Client: A tryptophan stands out on one helix of this site in my target, X-ray repair cross-complementing protein 5.

The target sequence is: MARSAKTALVLCLDVGFSMSNSAPGQEPPFQQAKKVIQKFVQRQVFAENKDELGLVLFGSDNTKNNLAKDGQYQNISVHRQLMIPNFELLEEIQNDVHPGSQQADWLDALVVCMDLLQNETL

My starting design, an 85-residue minibinder, is: SVDISDLKMLIIMKFTPEPIGVDENGKIKYRVELDLKPIVKSKFSKKEVEEYIKRRSREKGLEIRPRFEGEGDEPKLELEVEFYN

The predicted pose of the binder on its target:
Amino acid sequence: MARSAKTALVLCLDVGFSMSNSAPGQEPPFQQAKKVIQKFVQRQVFAENKDELGLVLFGSDNTKNNLAKDGQYQNISVHRQLMIPNFELLEEIQNDVHPGSQQADWLDALVVCMDLLQNETL
Amino acid sequence: SVDISDLKMLIIMKFTPEPIGVDENGKIKYRVELDLKPIVKSKFSKKEVEEYIKRRSREKGLEIRPRFEGEGDEPKLELEVEFYN
Repeated sequence: MARSAKTALVLCLDVGFSMSNSAPGQEPPFQQAKKVIQKFVQRQVFAENKDELGLVLFGSDNTKNNLAKDGQYQNISVHRQLMIPNFELLEEIQNDVHPGSQQADWLDALVVCMDLLQNETL
Repeated sequence: SVDISDLKMLIIMKFTPEPIGVDENGKIKYRVELDLKPIVKSKFSKKEVEEYIKRRSREKGLEIRPRFEGEGDEPKLELEVEFYN
């Protein structure tokens, strides 16, 4: 079954409480990571061939993923399923992605991201 | 033992749904590539991070192959994760 395979991307961002801790006079890690994500997404919006892009947050106050069960995969939120990046996504990242107050295992977040990729590309 | 909860990272995952193998039961093997960008300087050595990842990947049932790329104080950490579908 030889087919043209289309690449997909997922950004997985720690928004947990430790991302809001900074030394005096330094920008919090959350704001630094948010800037990196904004630049990355902006480059994708202007790319001629656009890969689909998803966004997963871990350490969020809410839980929104297909694997959450019996206390597992808590505080991991699929913020955006795979989509072609556009200016609305940039605006959403700027305005609607906020620091969380929780903590989640980044390997659990990785599993959530792989589940998203499998469900939407395979 | 290493507690990696202090590792503040942005993870960029790249997936091309191209099979890389098939097992005896007909399950199809795939690969995801990860670029881990530390947001702040890590408190842990490359060896400590690698050993942590290998241990936790076994616990999660994942095939994770870590790599440290480049020179200097902040090496690039890349992961290749293989899974069956």

How do they fit together?

Consultant: That tryptophan is the target's W106. The binder's first strand pairs with target strand A8 to C12, while other binder side chains meet the surrounding helices. All structures and binding outcomes here are computed, and none is measured.

Client: Each trial mutates the working design, the best binder so far. What does F15→Y do, in the first strand?

Consultant: The model rates it far less likely to bind. Both rings touch target L117 and the backbone bond to A8 survives, but tyrosine trades L122 for T121. Binder Y30 loses target L122 too. The added hydroxyl probably suits this greasy spot poorly.

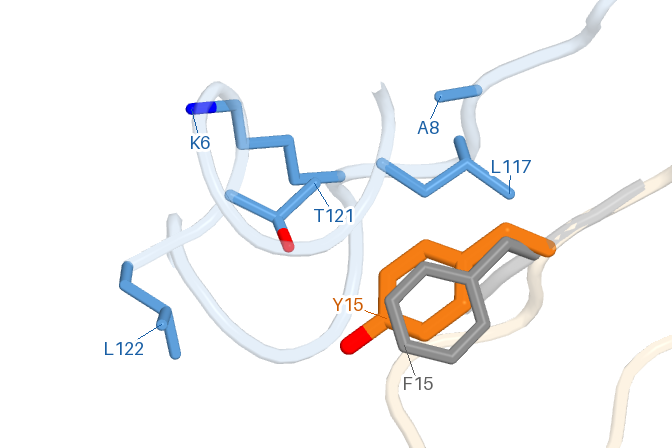
F15→Y beside target A8, L117, T121 and L122, with the old side chain gray, the new one orange and target residues blue. In every panel, a dashed line is a polar contact in that particular model; the discussion ignores those that don't recur across predictions.

Client: What about M9→E + L10→F + F83→R?

Consultant: Binding becomes far less likely, by the model. The pose shifts: binder position 10 leaves target L13 and I37 for P29, Q32 and A33, and E9 also meets P29. Binder R83 forms a salt bridge with target D115, but the backbone bond to target C12 is lost. No single mutation can be blamed.

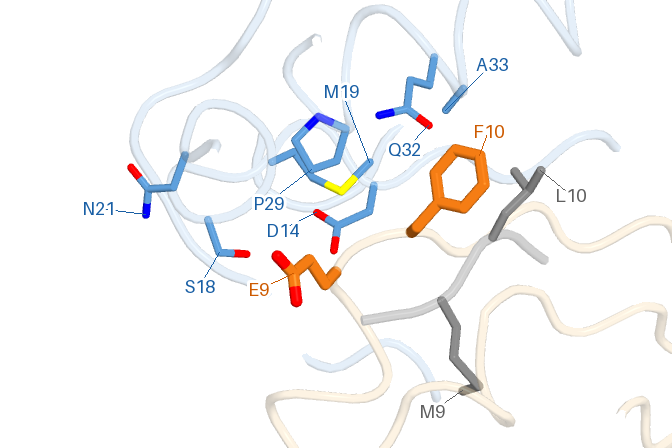
M9→E and L10→F near target M19, P29, Q32 and A33, with the old binder laid onto the new pose.

Client: And E69→F, in the fourth strand?

Consultant: This variant is more likely to bind, by the model, and becomes the working design. Neither side chain has a steady target contact. Elsewhere, binder M13 gains target M114 and L117, and binder V49 reaches W106, so any benefit seems indirect.

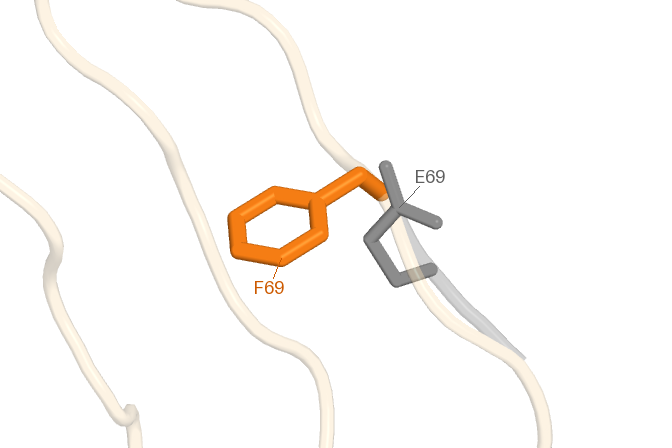
E69→F, with the old binder laid onto the new pose and no target residue near enough to draw.

Client: How does I11→V + L34→I + Y84→F fare?

Consultant: The predicted chance of binding rises, and all three are carried forward. Binder V11 keeps target C12, W106 and L110, and binder I34 keeps L110. In the terminal loop, Y84 only grazed target Q118, whereas F84 hydrogen-bonds to it through the backbone and rests against V111. That new nonpolar contact may help, though the credit belongs to the set.

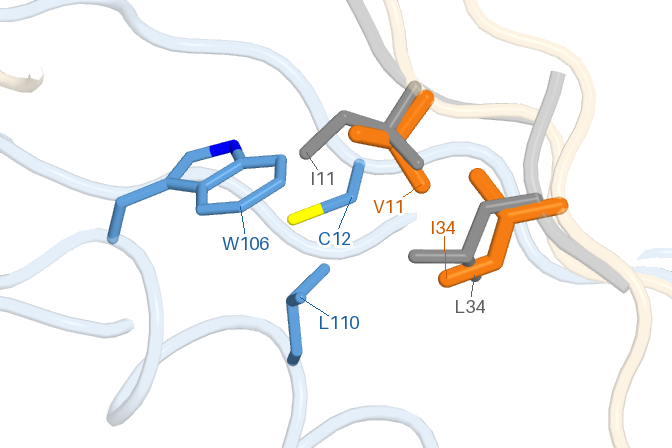
I11→V and L34→I with target C12, W106 and L110.

Client: What happens with I12→L + Y30→F + Y52→F?

Consultant: By the model, the design is far less likely to bind. Binder L12 still meets target L11 and F40, and F30 still meets L122. On the binder's helix, however, Y52 hydrogen-bonded to target D105 and lay against W106 and L107, while F52 holds none of them. Losing that hydroxyl is a plausible cause, but it isn't tested alone.

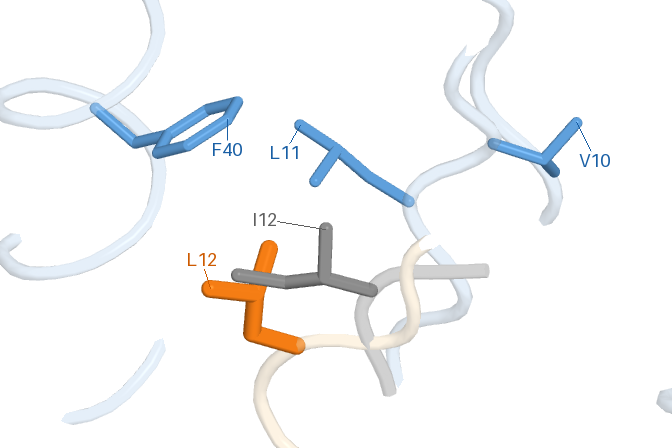
I12→L with target V10, L11 and F40.

Client: Does P38→F, in the third strand, change anything?

Consultant: It lowers the modelled likelihood of binding. Neither residue steadily touches the target. Nearby, binder I39 loses target V36 and binder V40 loses P29, while other contacts form. These exchanges don't clearly explain the decline.

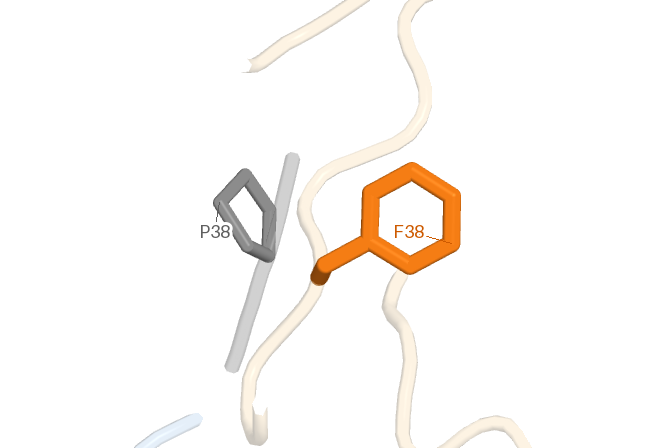
P38→F, with no target residue close enough to show.

Client: What does F15→Y do in the current working design?

Consultant: Again the model finds binding far less likely. Tyrosine keeps target A8 and L117 but loses L122, and binder T16 loses its hydrogen bond to target T7. The repeat suggests this corner prefers an unadorned nonpolar ring.

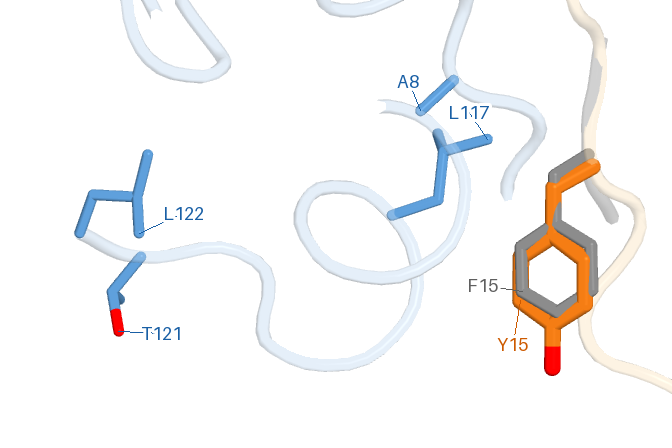
F15→Y with target A8, L117, T121 and L122.

Client: And F84→A?

Consultant: That is far less likely to bind, according to the model. Alanine loses target V111 and the backbone hydrogen bond to Q118, which it now only brushes. The large side chain probably holds the binder's tail in position for that bond.

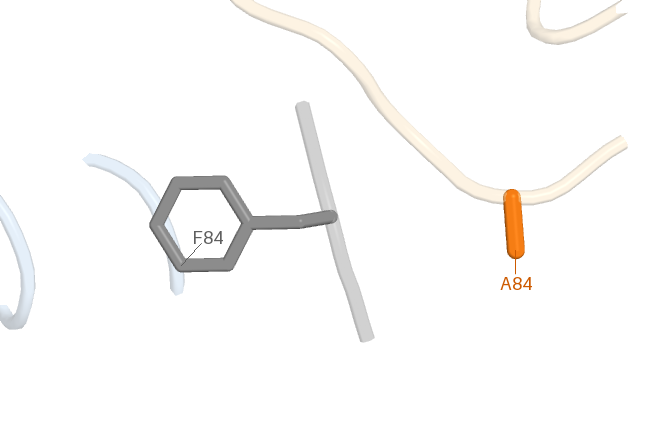
F84→A, with the old binder laid onto the new pose and no target residue within drawing range.

Client: What comes of S45→P, in a loop?

Consultant: The model sees about the same chance of binding, and the working design stands. Neither residue has a lasting target contact. The exchanges elsewhere match those with P38→F, so they are unlikely to explain that trial's decline by themselves.

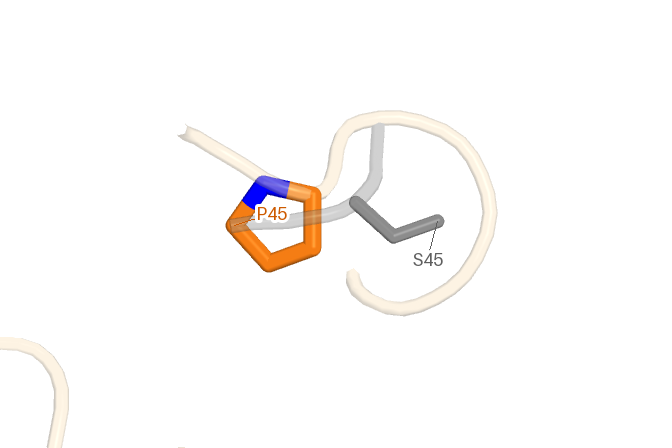
S45→P, with no target residue nearby to draw.

Client: How about Y30→E, in the third strand?

Consultant: Predicted binding becomes far less likely. Tyrosine lay against target L122, whereas glutamate merely skims Q118, and binder F15 loses L122 as well. A charged side chain seems a poor substitute for a ring in this hydrophobic cluster.

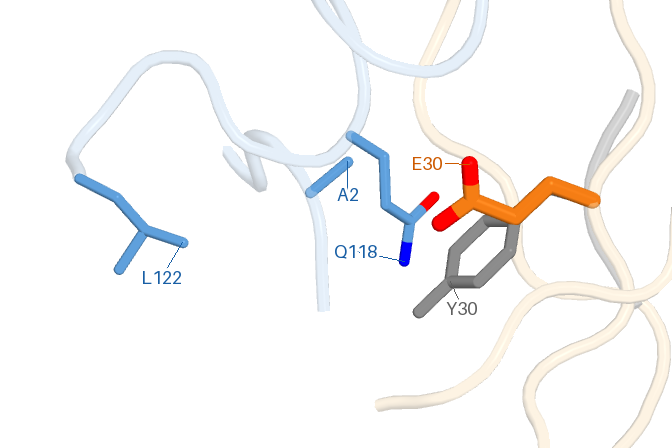
Y30→E with target A2, Q118 and L122.

Client: What does the loop mutation V40→L give?

Consultant: It gives a design the model considers far less likely to bind. Valine touched target P29, but leucine finds no steady partner. Farther off, binder I4 loses W106, and binder M13 loses target M114 and L117. Valine's compact, branched shape may help seat this loop.

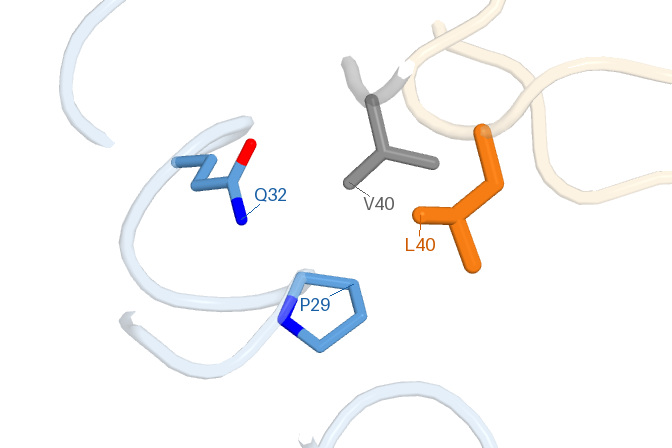
V40→L with target P29 and Q32.

Client: And K60→L, on the helix?

Consultant: Binding is less likely, by the model. Lysine formed a salt bridge with target D108, and leucine touches Y73 instead. That contact apparently doesn't repay the loss of a charge pair at this acidic patch.

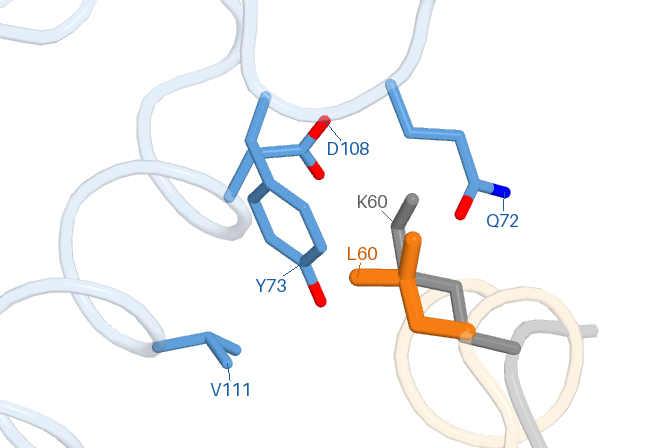
K60→L with target Q72, Y73, D108 and V111.

Client: What is the result of L79→F, in the fifth strand?

Consultant: The modelled chance of binding falls steeply. Phenylalanine keeps leucine's contact with target M114 and adds L110, but binder M13 loses M114 and L117. The bigger ring may crowd that methionine away from the target helix.

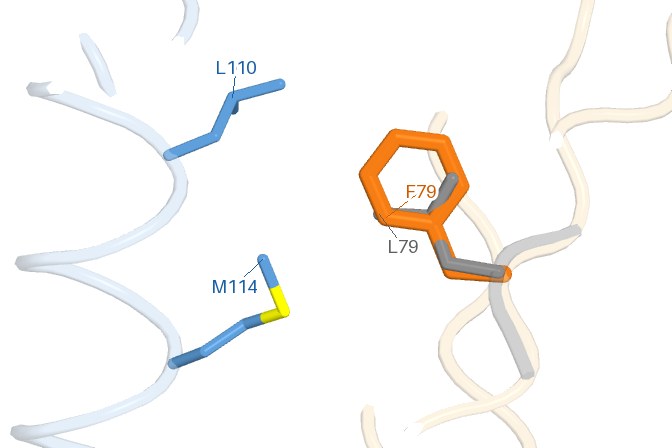
L79→F with target L110 and M114.

Client: What about S5→D + V11→I + F15→Y?

Consultant: Together they make binding less likely in the model. Binder position 5 grazes target Q103 either way, I11 adds target F58, and Y15 again swaps L122 for T121. The drop is smaller than with F15→Y alone, so the other mutations may soften it, though neither is isolated.

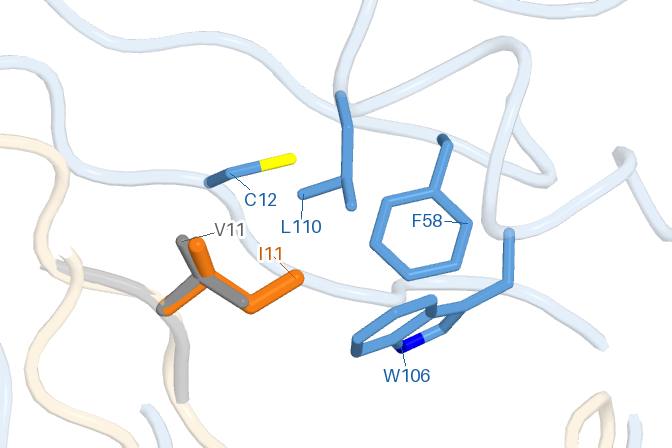
V11→I with target C12, F58, W106 and L110.

Client: How does L7→P do, in the loop before the first strand?

Consultant: It comes out less likely to bind, by the model. Leucine had no steady target contact. Proline reaches W106, but binder I4 and I53 lose it, and binder D6 comes close to the like-charged target D14. Proline's restricted backbone probably rearranges the loop at a net cost.

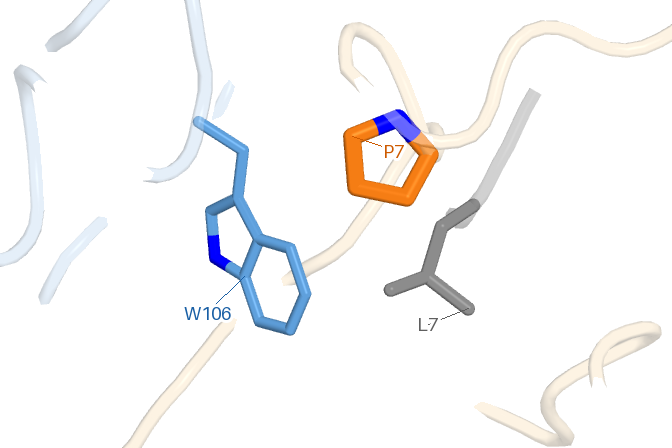
L7→P with target W106.

Client: And V11→Q?

Consultant: The model makes this far less likely to bind and cannot place the binder with confidence. Valine sat against target C12, W106 and L110, with its backbone bonded to C12. A polar amide is presumably hard to bury there, although no reliable new contacts are available to check.

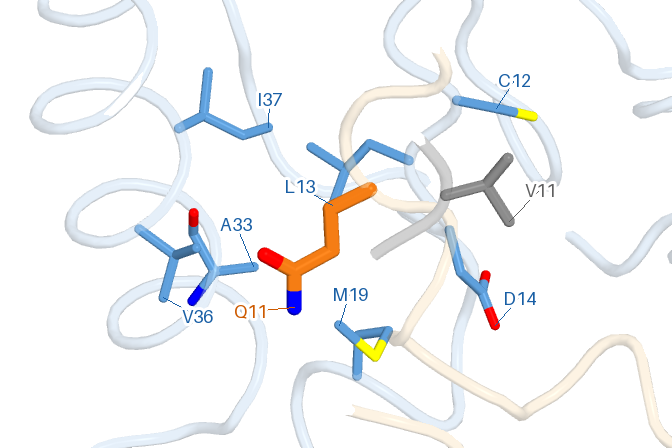
V11→Q laid onto the earlier design's pose, near target C12, L13, M19, A33, V36 and I37.

Client: What follows from P17→V, just past the first strand?

Consultant: The predicted likelihood of binding drops sharply. Proline touched target A5, T121 and L122, while valine meets L117 in a shifted pose. Binder K8 also loses target M19 and P29. Proline's rigidity may set the strand's exit and keep it aligned.

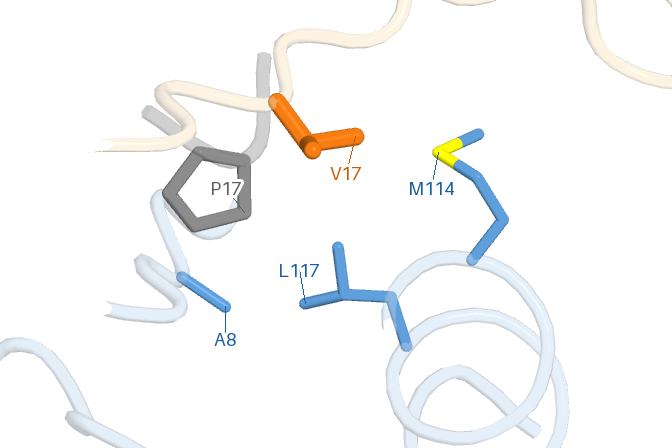
P17→V with target A8, M114 and L117, the old binder laid onto the new pose.

Client: And M13→K, in the middle of that strand?

Consultant: It is far less likely to bind, by the model, and no dependable pose emerges. Methionine bonded to target V10 through the backbone and nestled among L110, C113, M114 and L117. Lysine would bring a charge into that oily patch, which is probably costly.

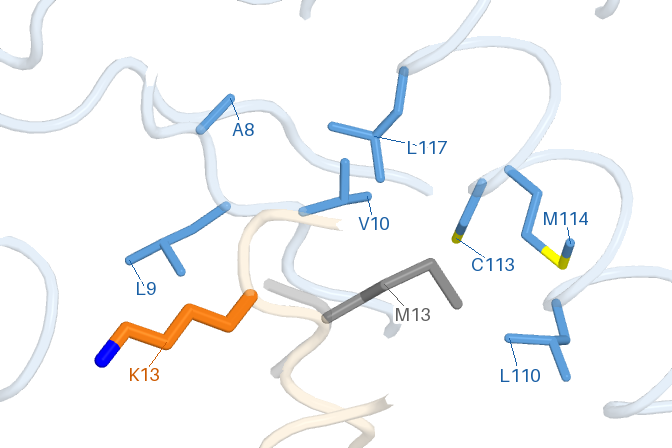
M13→K with target V10, L110, C113, M114 and L117.

Client: Which design is best overall?

Consultant: The one carrying I11→V + L34→I + E69→F + Y84→F. By the model, it is far more likely to bind than the starting design, and its interface is predicted with confidence.

Its sequence is: SVDISDLKMLVIMKFTPEPIGVDENGKIKYRVEIDLKPIVKSKFSKKEVEEYIKRRSREKGLEIRPRFFGEGDEPKLELEVEFFN

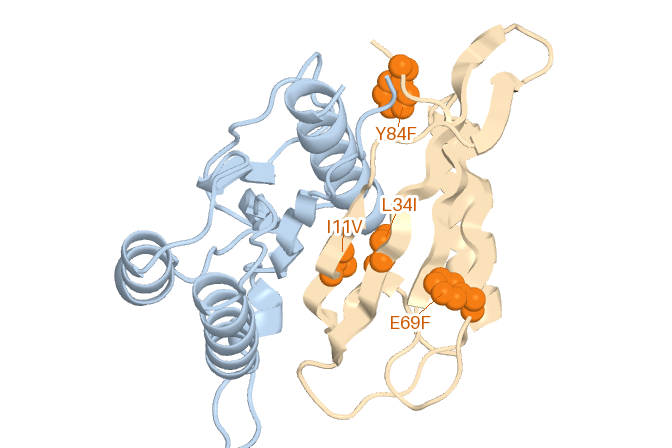
The final complex, with the target pale blue, the binder pale orange and side chains that differ from the start as orange spheres.

Client: So what does this target want from a binder?

Consultant: The predictions favor a strand whose positions 11, 13 and 15 pair with the backbone of target C12, V10 and A8. Their side chains should be nonpolar: a branched one at 11 against W106 and L110, methionine at 13 along the helix, and phenylalanine at 15 beside L117 and L122.

Around that strand, they favor binder P17 and Y30 at target L122, compact V40 at P29, L79 at M114 and F84 at V111. The target's acidic edge suits polar partners, with binder K60 at D108, and Y52 and R56 at D105, though those two aren't tested individually.

The predictions argue against charged or polar groups in the hydrophobic core, a hydroxyl on the ring at 15, extra bulk at 40 or 79, and trimming 84. They also disfavor adding proline at 7 or replacing it at 17 or 38. A new contact is often a poor trade when established ones are lost.